Scientist: The target is a bacteriocin immunity protein from Companilactobacillus, one of the proteins that shield bacteria from bacteriocins. The binder is a minibinder of 88 residues. Here are both sequences.
Target: MRKKNRLELLNLIDDVMSDTEGTSLIPVLEAFRTKIIAGYDNGALLDKMYYNIQHISLKDRNVNSDRIYDLLQFIDKSNVWHDLGKHLVKSR
Starting binder: GGKYSSLEEMLREIEKAAEKYSKEPDFEGFKKFVEEIAESAGLPAHDVGFLNWLLKNAKIELEQGEDPEIYANILDKAAAFIKRRAAQ

Co-folded model of the target and the binder:
């Protein structure tokens, strides 16, 4: 991932964490944030983050941030990782 | 315009739907209800997109045997969006 896009991803994660304090989404986002800062930002990691956010958003009533959709759309716009994930899921 | 005319009516219908769908799950009826509420509230495209994303993924989760509590959770998010729009 390019440095500019990594910074924007981290900012979007921080925005969502600010809106969702005290929810089950926080420890998950912290774990992904730590990996991304350490330079682990490959397509497989981003795909896993996308599906974890999706699952938690459906399960935790207190996860109410419209910034979640911004974060998910950013991951989707990184077409290489999301498109590869769609191809792999479809082939399964 | 839309099927529902006031914030108080929409919130009451959301509460009724949460009770209804938790007892007798019906995804297609639920999806239609959420779409009608979002239209009636005049939610911005971003909020409608998020609700539609949640509906798509809820269908997948429920087909895999996930708890129908998901219906109530989506309705809570819809109610929060409607309240936020009314406060603007």
């Amino acid at each position: 991932m390019r440095k500019k896009n990594r910074l924007e991803l981290l900012n979007l994660i921080d925005d969502v964490m600010s809106d969702t304090e005290g929810t089950s989404l926080i420890p998950v986002l912290e774990a992904f944030r730590t990996k991304i800062i350490a330079g682990y930002d490959n397509g497989a990691l981003l795909d896993k983050m996308y599906y974890n956010i999706q699952h938690i958003s459906l399960k935790d009533r207190n996860v109410n941030s419209d910034r979640i959709y911004d974060l998910l759309q950013f991951i989707d716009k990184s077409n290489v990782w999301h498109d590869l994930g769609k191809h792999l899921v479809k082939s399964r | 315009g839309g099927k529902y005319s006031s914030l108080e009516e929409m919130l009451r219908e959301i509460e009724k739907a949460a009770e209804k769908y938790s007892k007798e799950p019906d995804f297609e009826g639920f999806k239609k209800f959420v779409e009608e509420i979002a239209e009636s509230a005049g939610l911005p495209a971003h909020d409608v997109g998020f609700l539609n994303w949640l509906l798509k993924n809820a269908k997948i989760e429920l087909e895999q045997g996930e708890d129908p509590e998901i219906y109530a959770n989506i309705l809570d998010k819809a109610a929060a969006f409607i309240k936020r729009r009314a406060a603007q």
How does the starting design sit?

Colleague: Its third and fourth helices lie against target helix residues from Gln54 to Leu72 and the loop around Asp60 to Ser65. On binder helix 3, His46 hydrogen-bonds to the backbone of target Asp66 and to Asp70, Phe50 rests on target Ile68 and Tyr69, and Trp53 reaches target Tyr50, Gln54, Tyr69 and Leu72. On helix 4, Asn73 and Lys77 hydrogen-bond to the target's backbone, and Asp76 forms a salt bridge with target Arg61. All of this is computed: the structures and binding effects discussed here are model predictions, not laboratory findings.

Scientist: The first variant carries two changes on helix 4, Asn73Leu and Lys77Arg. In terms of binding, is it an improvement or a regression over the current lead, which is the starting design?

Colleague: A regression, by prediction, so the starting design stays the lead. Asn73 hydrogen-bonds to the backbone of target Leu58 and Lys59, and Lys77 to that of Ser57, Asp60 and Val63. The model finds no trustworthy placement for the variant, so its new contacts can't be read. Leucine cannot make Asn73's side-chain hydrogen bonds, which may contribute, but the two changes aren't separated.

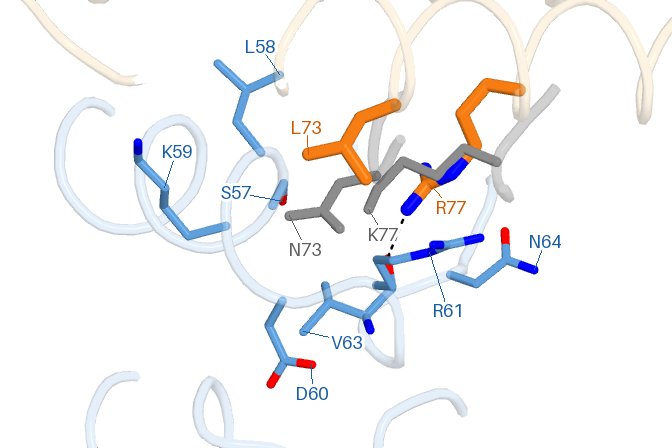
Close-up of Asn73Leu and Lys77Arg, with the old side chains in gray, the new ones in orange and target residues, including Ser57, Leu58, Lys59 and Asp60, in blue. Throughout, dashed lines are the polar contacts of just the one model drawn; the discussion ignores those that don't recur across predictions.

Scientist: Now two changes on helix 3, Phe50Leu and Leu54Met. Do they weaken the interaction between binder and target?

Colleague: Yes, the interaction is predicted to weaken, and the lead is unchanged. Phe50 lies on target Ile68 and Tyr69, and Leu54 on target Leu58. Again the variant's pose is too uncertain to interpret. Losing the aromatic ring at 50 is a plausible cost, since leucine offers less surface to target Tyr69, but the pair can't be split.

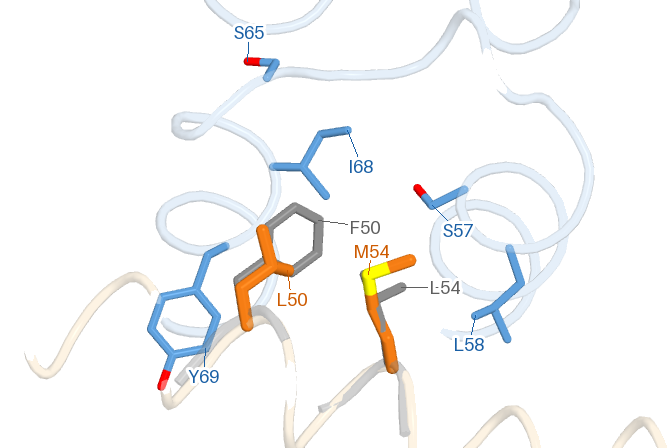
Close-up of Phe50Leu and Leu54Met beside target Leu58, Ile68 and Tyr69.

Scientist: Ile70Thr is a single change at the start of helix 4. If it were made, would binding to the target suffer?

Colleague: No, binding is predicted to improve, and by a large margin. This variant becomes the current lead. Ile70 hardly meets target Leu58, whereas Thr70 rests against it. Around it, Trp53 gives up its hydrogen bond to target Tyr50 for one to Gln54 and adds contact with Leu58, while Phe50 moves from target Ile68 to Asp66. Perhaps the smaller side chain lets the neighbours settle better. The contacts only partly account for so big a gain.

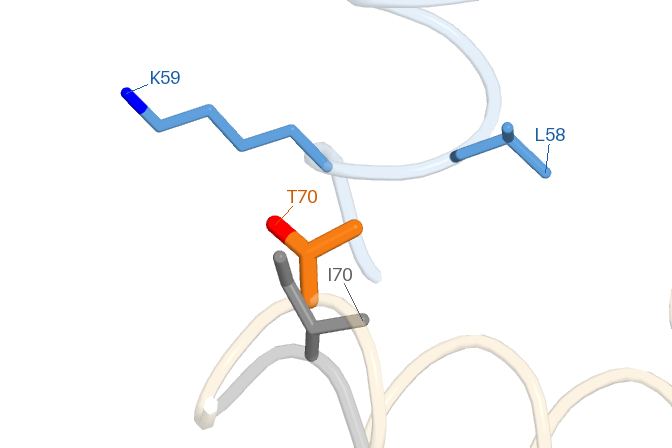
Close-up of Ile70Thr beside target Leu58 and Lys59.

Scientist: On that new lead, take Asn73Thr with Lys77Arg. How does this variant bind compared with the current lead?

Colleague: Much more weakly, according to the model, so the lead stays. Asn73 hydrogen-bonds to the backbone of target Lys59 and lies on Arg61. Lys77 bonds to the backbone of Ser57, Asp60 and Val63 and touches Leu58. No reliable pose emerges for the variant. Arginine keeps the positive charge at 77 but is bulkier, so the lysine's place may not suit it. This pair alone can't show which change does the harm.

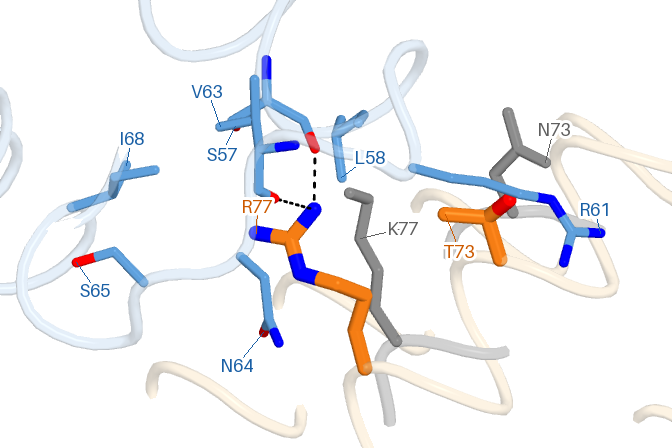
Close-up of Asn73Thr and Lys77Arg beside target residues including Ser57, Leu58, Arg61 and Val63.

Scientist: Gly49Trp puts a large aromatic side chain on helix 3, close to target Tyr69. Is the variant a tighter or a looser binder than the current lead?

Colleague: Looser, and the predicted loss is large. The change is dropped. Gly49 has only marginal contact with target Tyr69, while Trp49 lies squarely against it. That extra contact evidently doesn't pay for itself. The likely reason is bulk, at a position where glycine has no side chain to accommodate, though the contacts don't show where the cost falls.

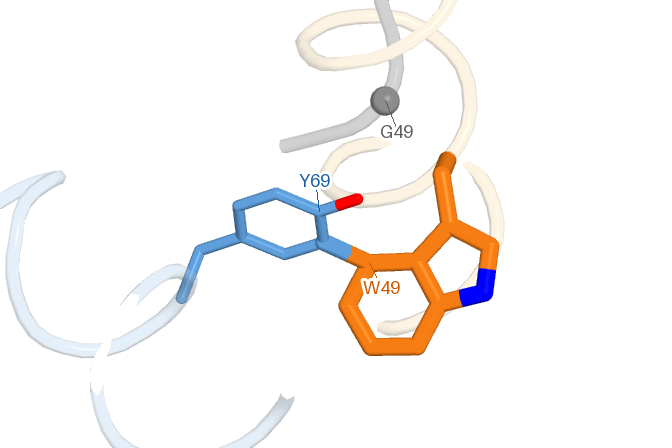
Close-up of Gly49Trp beside target Tyr69.

Scientist: What about Gly49Met together with Lys56Asp, both on helix 3? Improvement or regression?

Colleague: A regression, again predicted to be large, and the lead holds. Met49 touches target Tyr69 no more than glycine does, and residue 56 has no lasting target contact before or after. The losses are elsewhere: His46 no longer rests on target Asp66, nor Thr70 on Leu58. Side-chain bulk at 49 may again be unwelcome, but Lys56Asp also reverses a charge, so the blame stays shared.

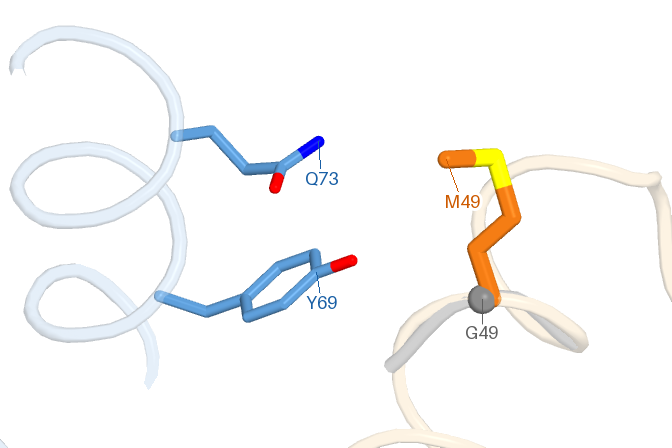
Close-up of Gly49Met near target Tyr69 and Gln73, with the old binder laid onto the new pose.

Scientist: Two tyrosines next: Asn57Tyr on helix 3 and Ile74Tyr on helix 4. Does this weaken the interaction?

Colleague: Yes, severely, by prediction, and the lead is kept. Asn57 and Ile74 both lie on target Leu58. With the tyrosines in place, the model can't settle on a dependable pose. Two much larger side chains beside the same leucine may simply be too much to fit, though neither change is tested alone.

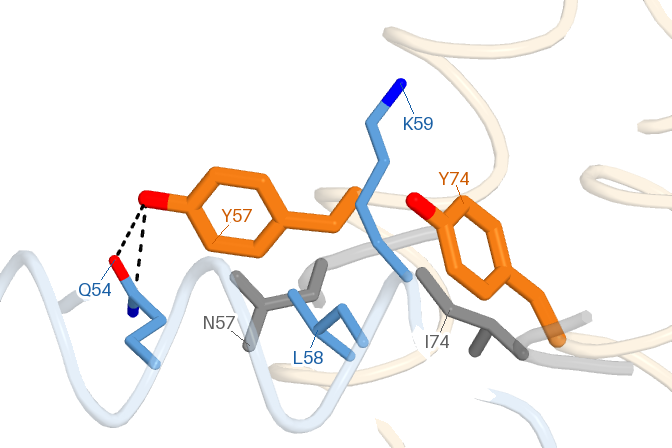
Close-up of Asn57Tyr and Ile74Tyr beside target Gln54, Leu58 and Lys59.

Scientist: Now Lys77Arg by itself. If it were made, would binding suffer?

Colleague: Yes, it is expected to suffer badly, so Lys77 remains. Here the pose can be read. Lysine hydrogen-bonds to the backbone of target Ser57, Asp60 and Val63 and touches Leu58, while arginine keeps only the bond to Ser57. Trp53 also loses its hydrogen bond to target Gln54. The charge is the same, so size and shape probably matter. This also makes Lys77Arg a likely culprit in the two earlier pairs that include it.

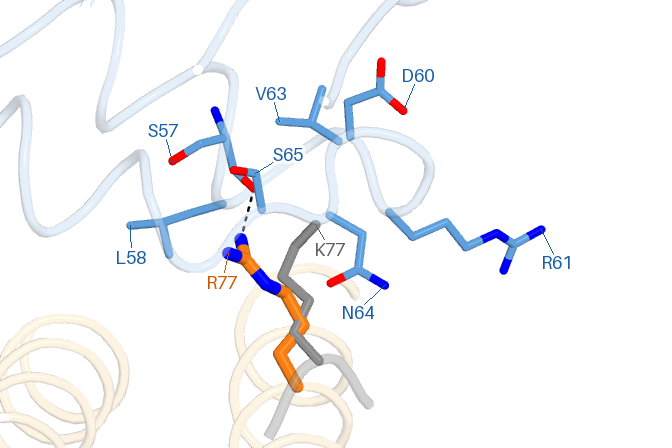
Close-up of Lys77Arg beside target residues including Ser57, Leu58, Asp60 and Val63.

Scientist: Back to helix 3, with His46Arg and Phe50Tyr together. How does this variant bind compared with the current lead?

Colleague: More tightly, the model predicts, and it becomes the new lead. His46 rests on target Asp66 and hydrogen-bonds to Asp70. Arg46 forms salt bridges with both and also bonds to the backbone of Asp66. The residue at 50 keeps its packing on target Asp66 and Tyr69. Binder Arg84 gains a salt bridge with Asp66 too. A full positive charge facing two acids is the natural explanation, but the tyrosine's share is unknown.

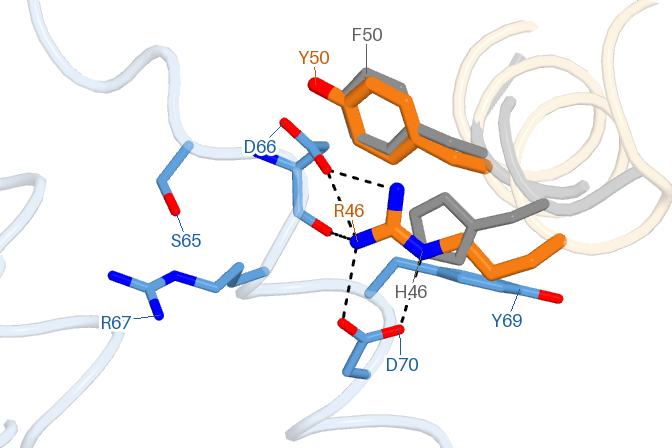
Close-up of His46Arg and Phe50Tyr beside target residues including Asp66, Tyr69 and Asp70.

Scientist: Leu54Thr on helix 3 with Phe81Met on helix 4. Tighter or looser?

Colleague: Looser, with a large predicted loss, so neither change is carried forward. In the lead, Leu54 only grazes target Leu58, and Phe81 lies on target Asp66. The variant has no pose firm enough to interpret. Threonine is smaller and more polar than leucine, and methionine lacks phenylalanine's ring. Either could hurt, and the contacts don't say which does.

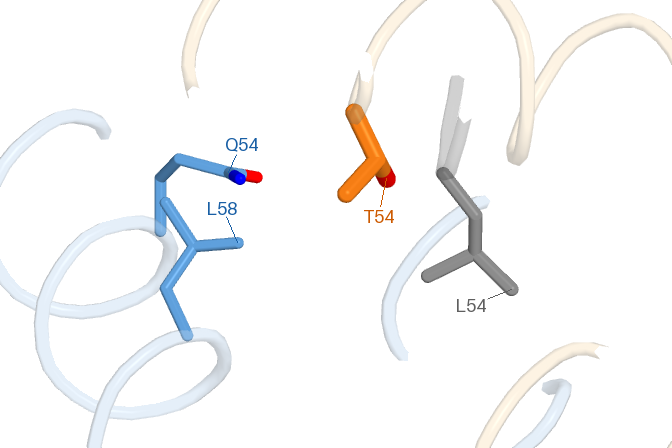
Close-up of Leu54Thr near target Gln54 and Leu58.

Scientist: Asn73Thr returns, this time with Ile82Leu. Improvement or regression?

Colleague: An improvement, by prediction, and this variant takes over as the lead. Asn73 hydrogen-bonds to the backbone of target Lys59 and packs on Arg61. Thr73 keeps only the packing. Residue 82 has no lasting target contact either way. Binder Asp76 regains its salt bridge with target Arg61, and that pairing of opposite charges may help. Otherwise the contacts don't explain the gain, and the two changes can't be credited separately.

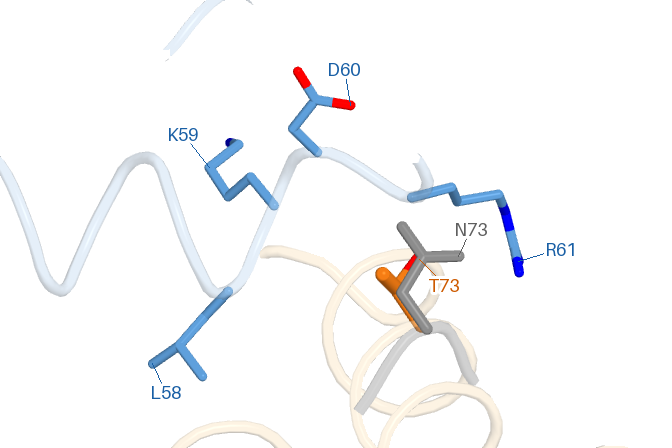
Close-up of Asn73Thr beside target Leu58, Lys59, Asp60 and Arg61.

Scientist: Glu24Lys reverses a charge in a binder loop. Does it weaken the interaction?

Colleague: No, the interaction is predicted to be essentially unaffected, and the lead stays as it is. Neither Glu24 nor Lys24 has a steady contact with the target, so the swapped charge probably has little to act on.

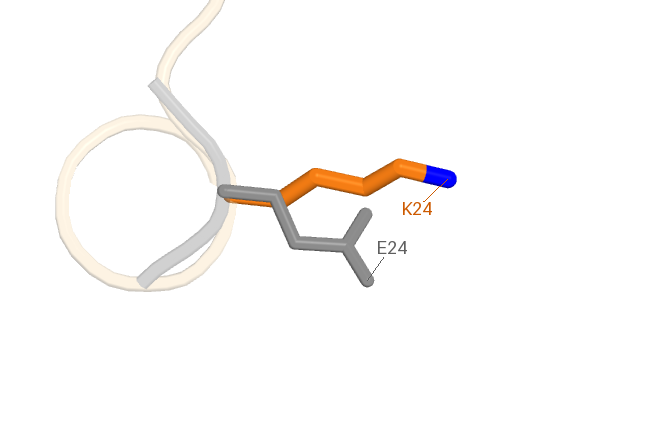
Close-up of Glu24Lys, with no target residue close enough to be drawn.

Scientist: Next, Arg46His and Thr70Ile, which restore the starting residues at both positions. Would binding suffer?

Colleague: Yes, and heavily, in the model's estimate, so Arg46 and Thr70 stay. His46 still touches target Asp66 and Asp70 but loses the salt bridges to them. Ile70 moves from target Lys59 to Leu58. Trp53 drops its bond to target Gln54 and returns to Tyr50, as in the starting design. Losing charge pairing is a reasonable part of the cause, though the two changes act together.

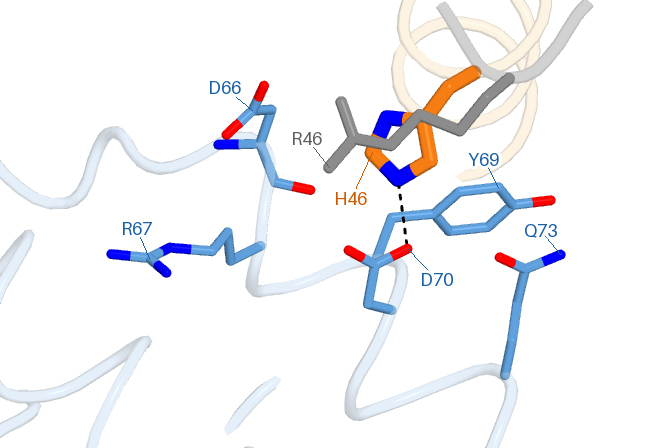
Close-up of Arg46His beside target residues including Asp66, Tyr69 and Asp70.

Scientist: Phe27Tyr, on helix 2. How does this variant bind compared with the current lead?

Colleague: Just as the lead does, by prediction, so the lead is unchanged. Residue 27 has no steady target contact in either form. Adding a hydroxyl there seems to make no difference to the interface.

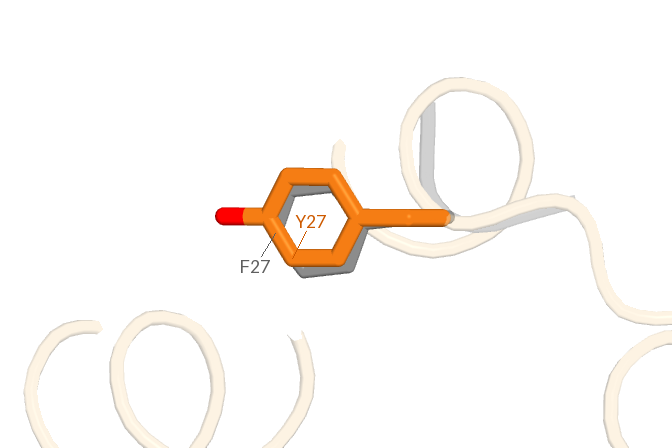
Close-up of Phe27Tyr, with no target residue close enough to be drawn.

Scientist: Asp76Glu lengthens an acidic side chain on helix 4. Tighter or looser?

Colleague: Neither; the predicted affinity matches the lead's, and Asp76 is kept. Both acids form the salt bridge with target Arg61. The negative charge appears to matter more than the extra length.

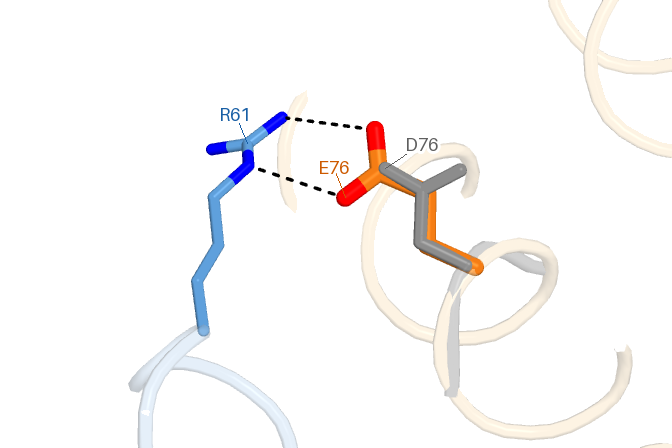
Close-up of Asp76Glu beside target Arg61.

Scientist: Then Phe81Leu with Arg85Lys, both on helix 4. Improvement or regression?

Colleague: A regression, and a large one by prediction, so the lead holds. Phe81 packs on target Asp66, but Leu81 scarcely reaches it. Residue 85 goes from slight contact to none. Arg46 also loses its packing on Asp66, and Trp53 its contact with target Leu58. Leucine's smaller, ring-free side chain may leave this area poorly filled, but Arg85Lys can't be excluded as a contributor.

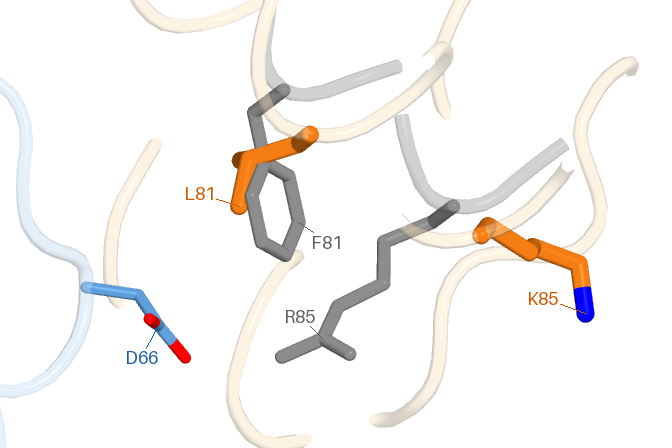
Close-up of Phe81Leu and Arg85Lys beside target Asp66.

Scientist: And Arg46His with Tyr50Phe, on helix 3? Does that weaken the interaction?

Colleague: Yes, it is predicted to weaken, plainly though not drastically, and the lead stands. His46 keeps a hydrogen bond to target Asp70 but loses both salt bridges and its hold on Asp66. Phe50 packs on target Asp66 and Tyr69 just as the tyrosine does. That makes the lost charge at 46 the likelier cause, though not a proven one.

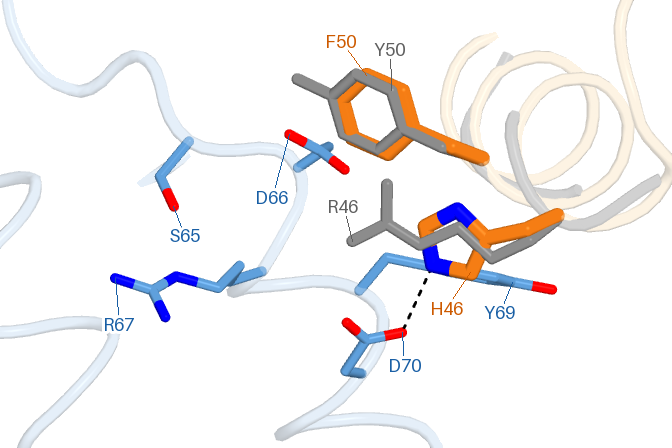
Close-up of Arg46His and Tyr50Phe beside target residues including Asp66, Tyr69 and Asp70.

Scientist: So which design comes out best?

Colleague: The one with His46Arg, Phe50Tyr, Ile70Thr, Asn73Thr and Ile82Leu. It is predicted to bind far better than the starting design, though whether it truly binds is unknown.
Best design: GGKYSSLEEMLREIEKAAEKYSKEPDFEGFKKFVEEIAESAGLPARDVGYLNWLLKNAKIELEQGEDPETYATILDKAAAFLKRRAAQ

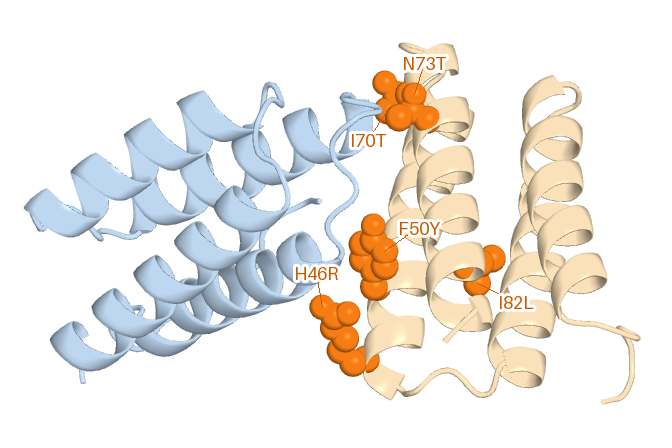
The whole complex of the final design, with the target in pale blue, the binder in pale orange and the side chains that differ from the start as orange spheres.

Scientist: What does this target want from a binder?

Colleague: The predictions favor positive charge facing target Asp66 and Asp70. Arginine at 46 fills that role, with Arg84 helping, and both variants that put histidine back at 46 fare worse, each alongside a second change. At 50 they favor an aromatic side chain over target Tyr69. Phenylalanine and tyrosine pack alike there, while leucine appears only in a losing pair. Trp53, never varied, spans target Gln54, Leu58, Tyr69 and Leu72.

On helix 4, Lys77 is the clearest requirement, because even arginine alone costs a great deal. Threonine at 70 is strongly favored over isoleucine. Position 76 wants an acid for target Arg61, and either length serves. Threonine at 73 belongs to the best design, but its own effect is unresolved. Phe81 looks worth keeping, since both pairs that replace it lose badly.

Scientist: And what should be avoided?

Colleague: Tryptophan at 49, and probably any bulky side chain there, since methionine fails too, though in a pair. Be wary of tyrosines at 57 and 74 together, and of replacing Leu54, though the evidence there also comes from pairs. Positions 24 and 27, away from the target, tolerate the changes tried but offer no gain. And extra contact alone is a poor guide: Trp49 gains plenty and is still predicted to bind far worse.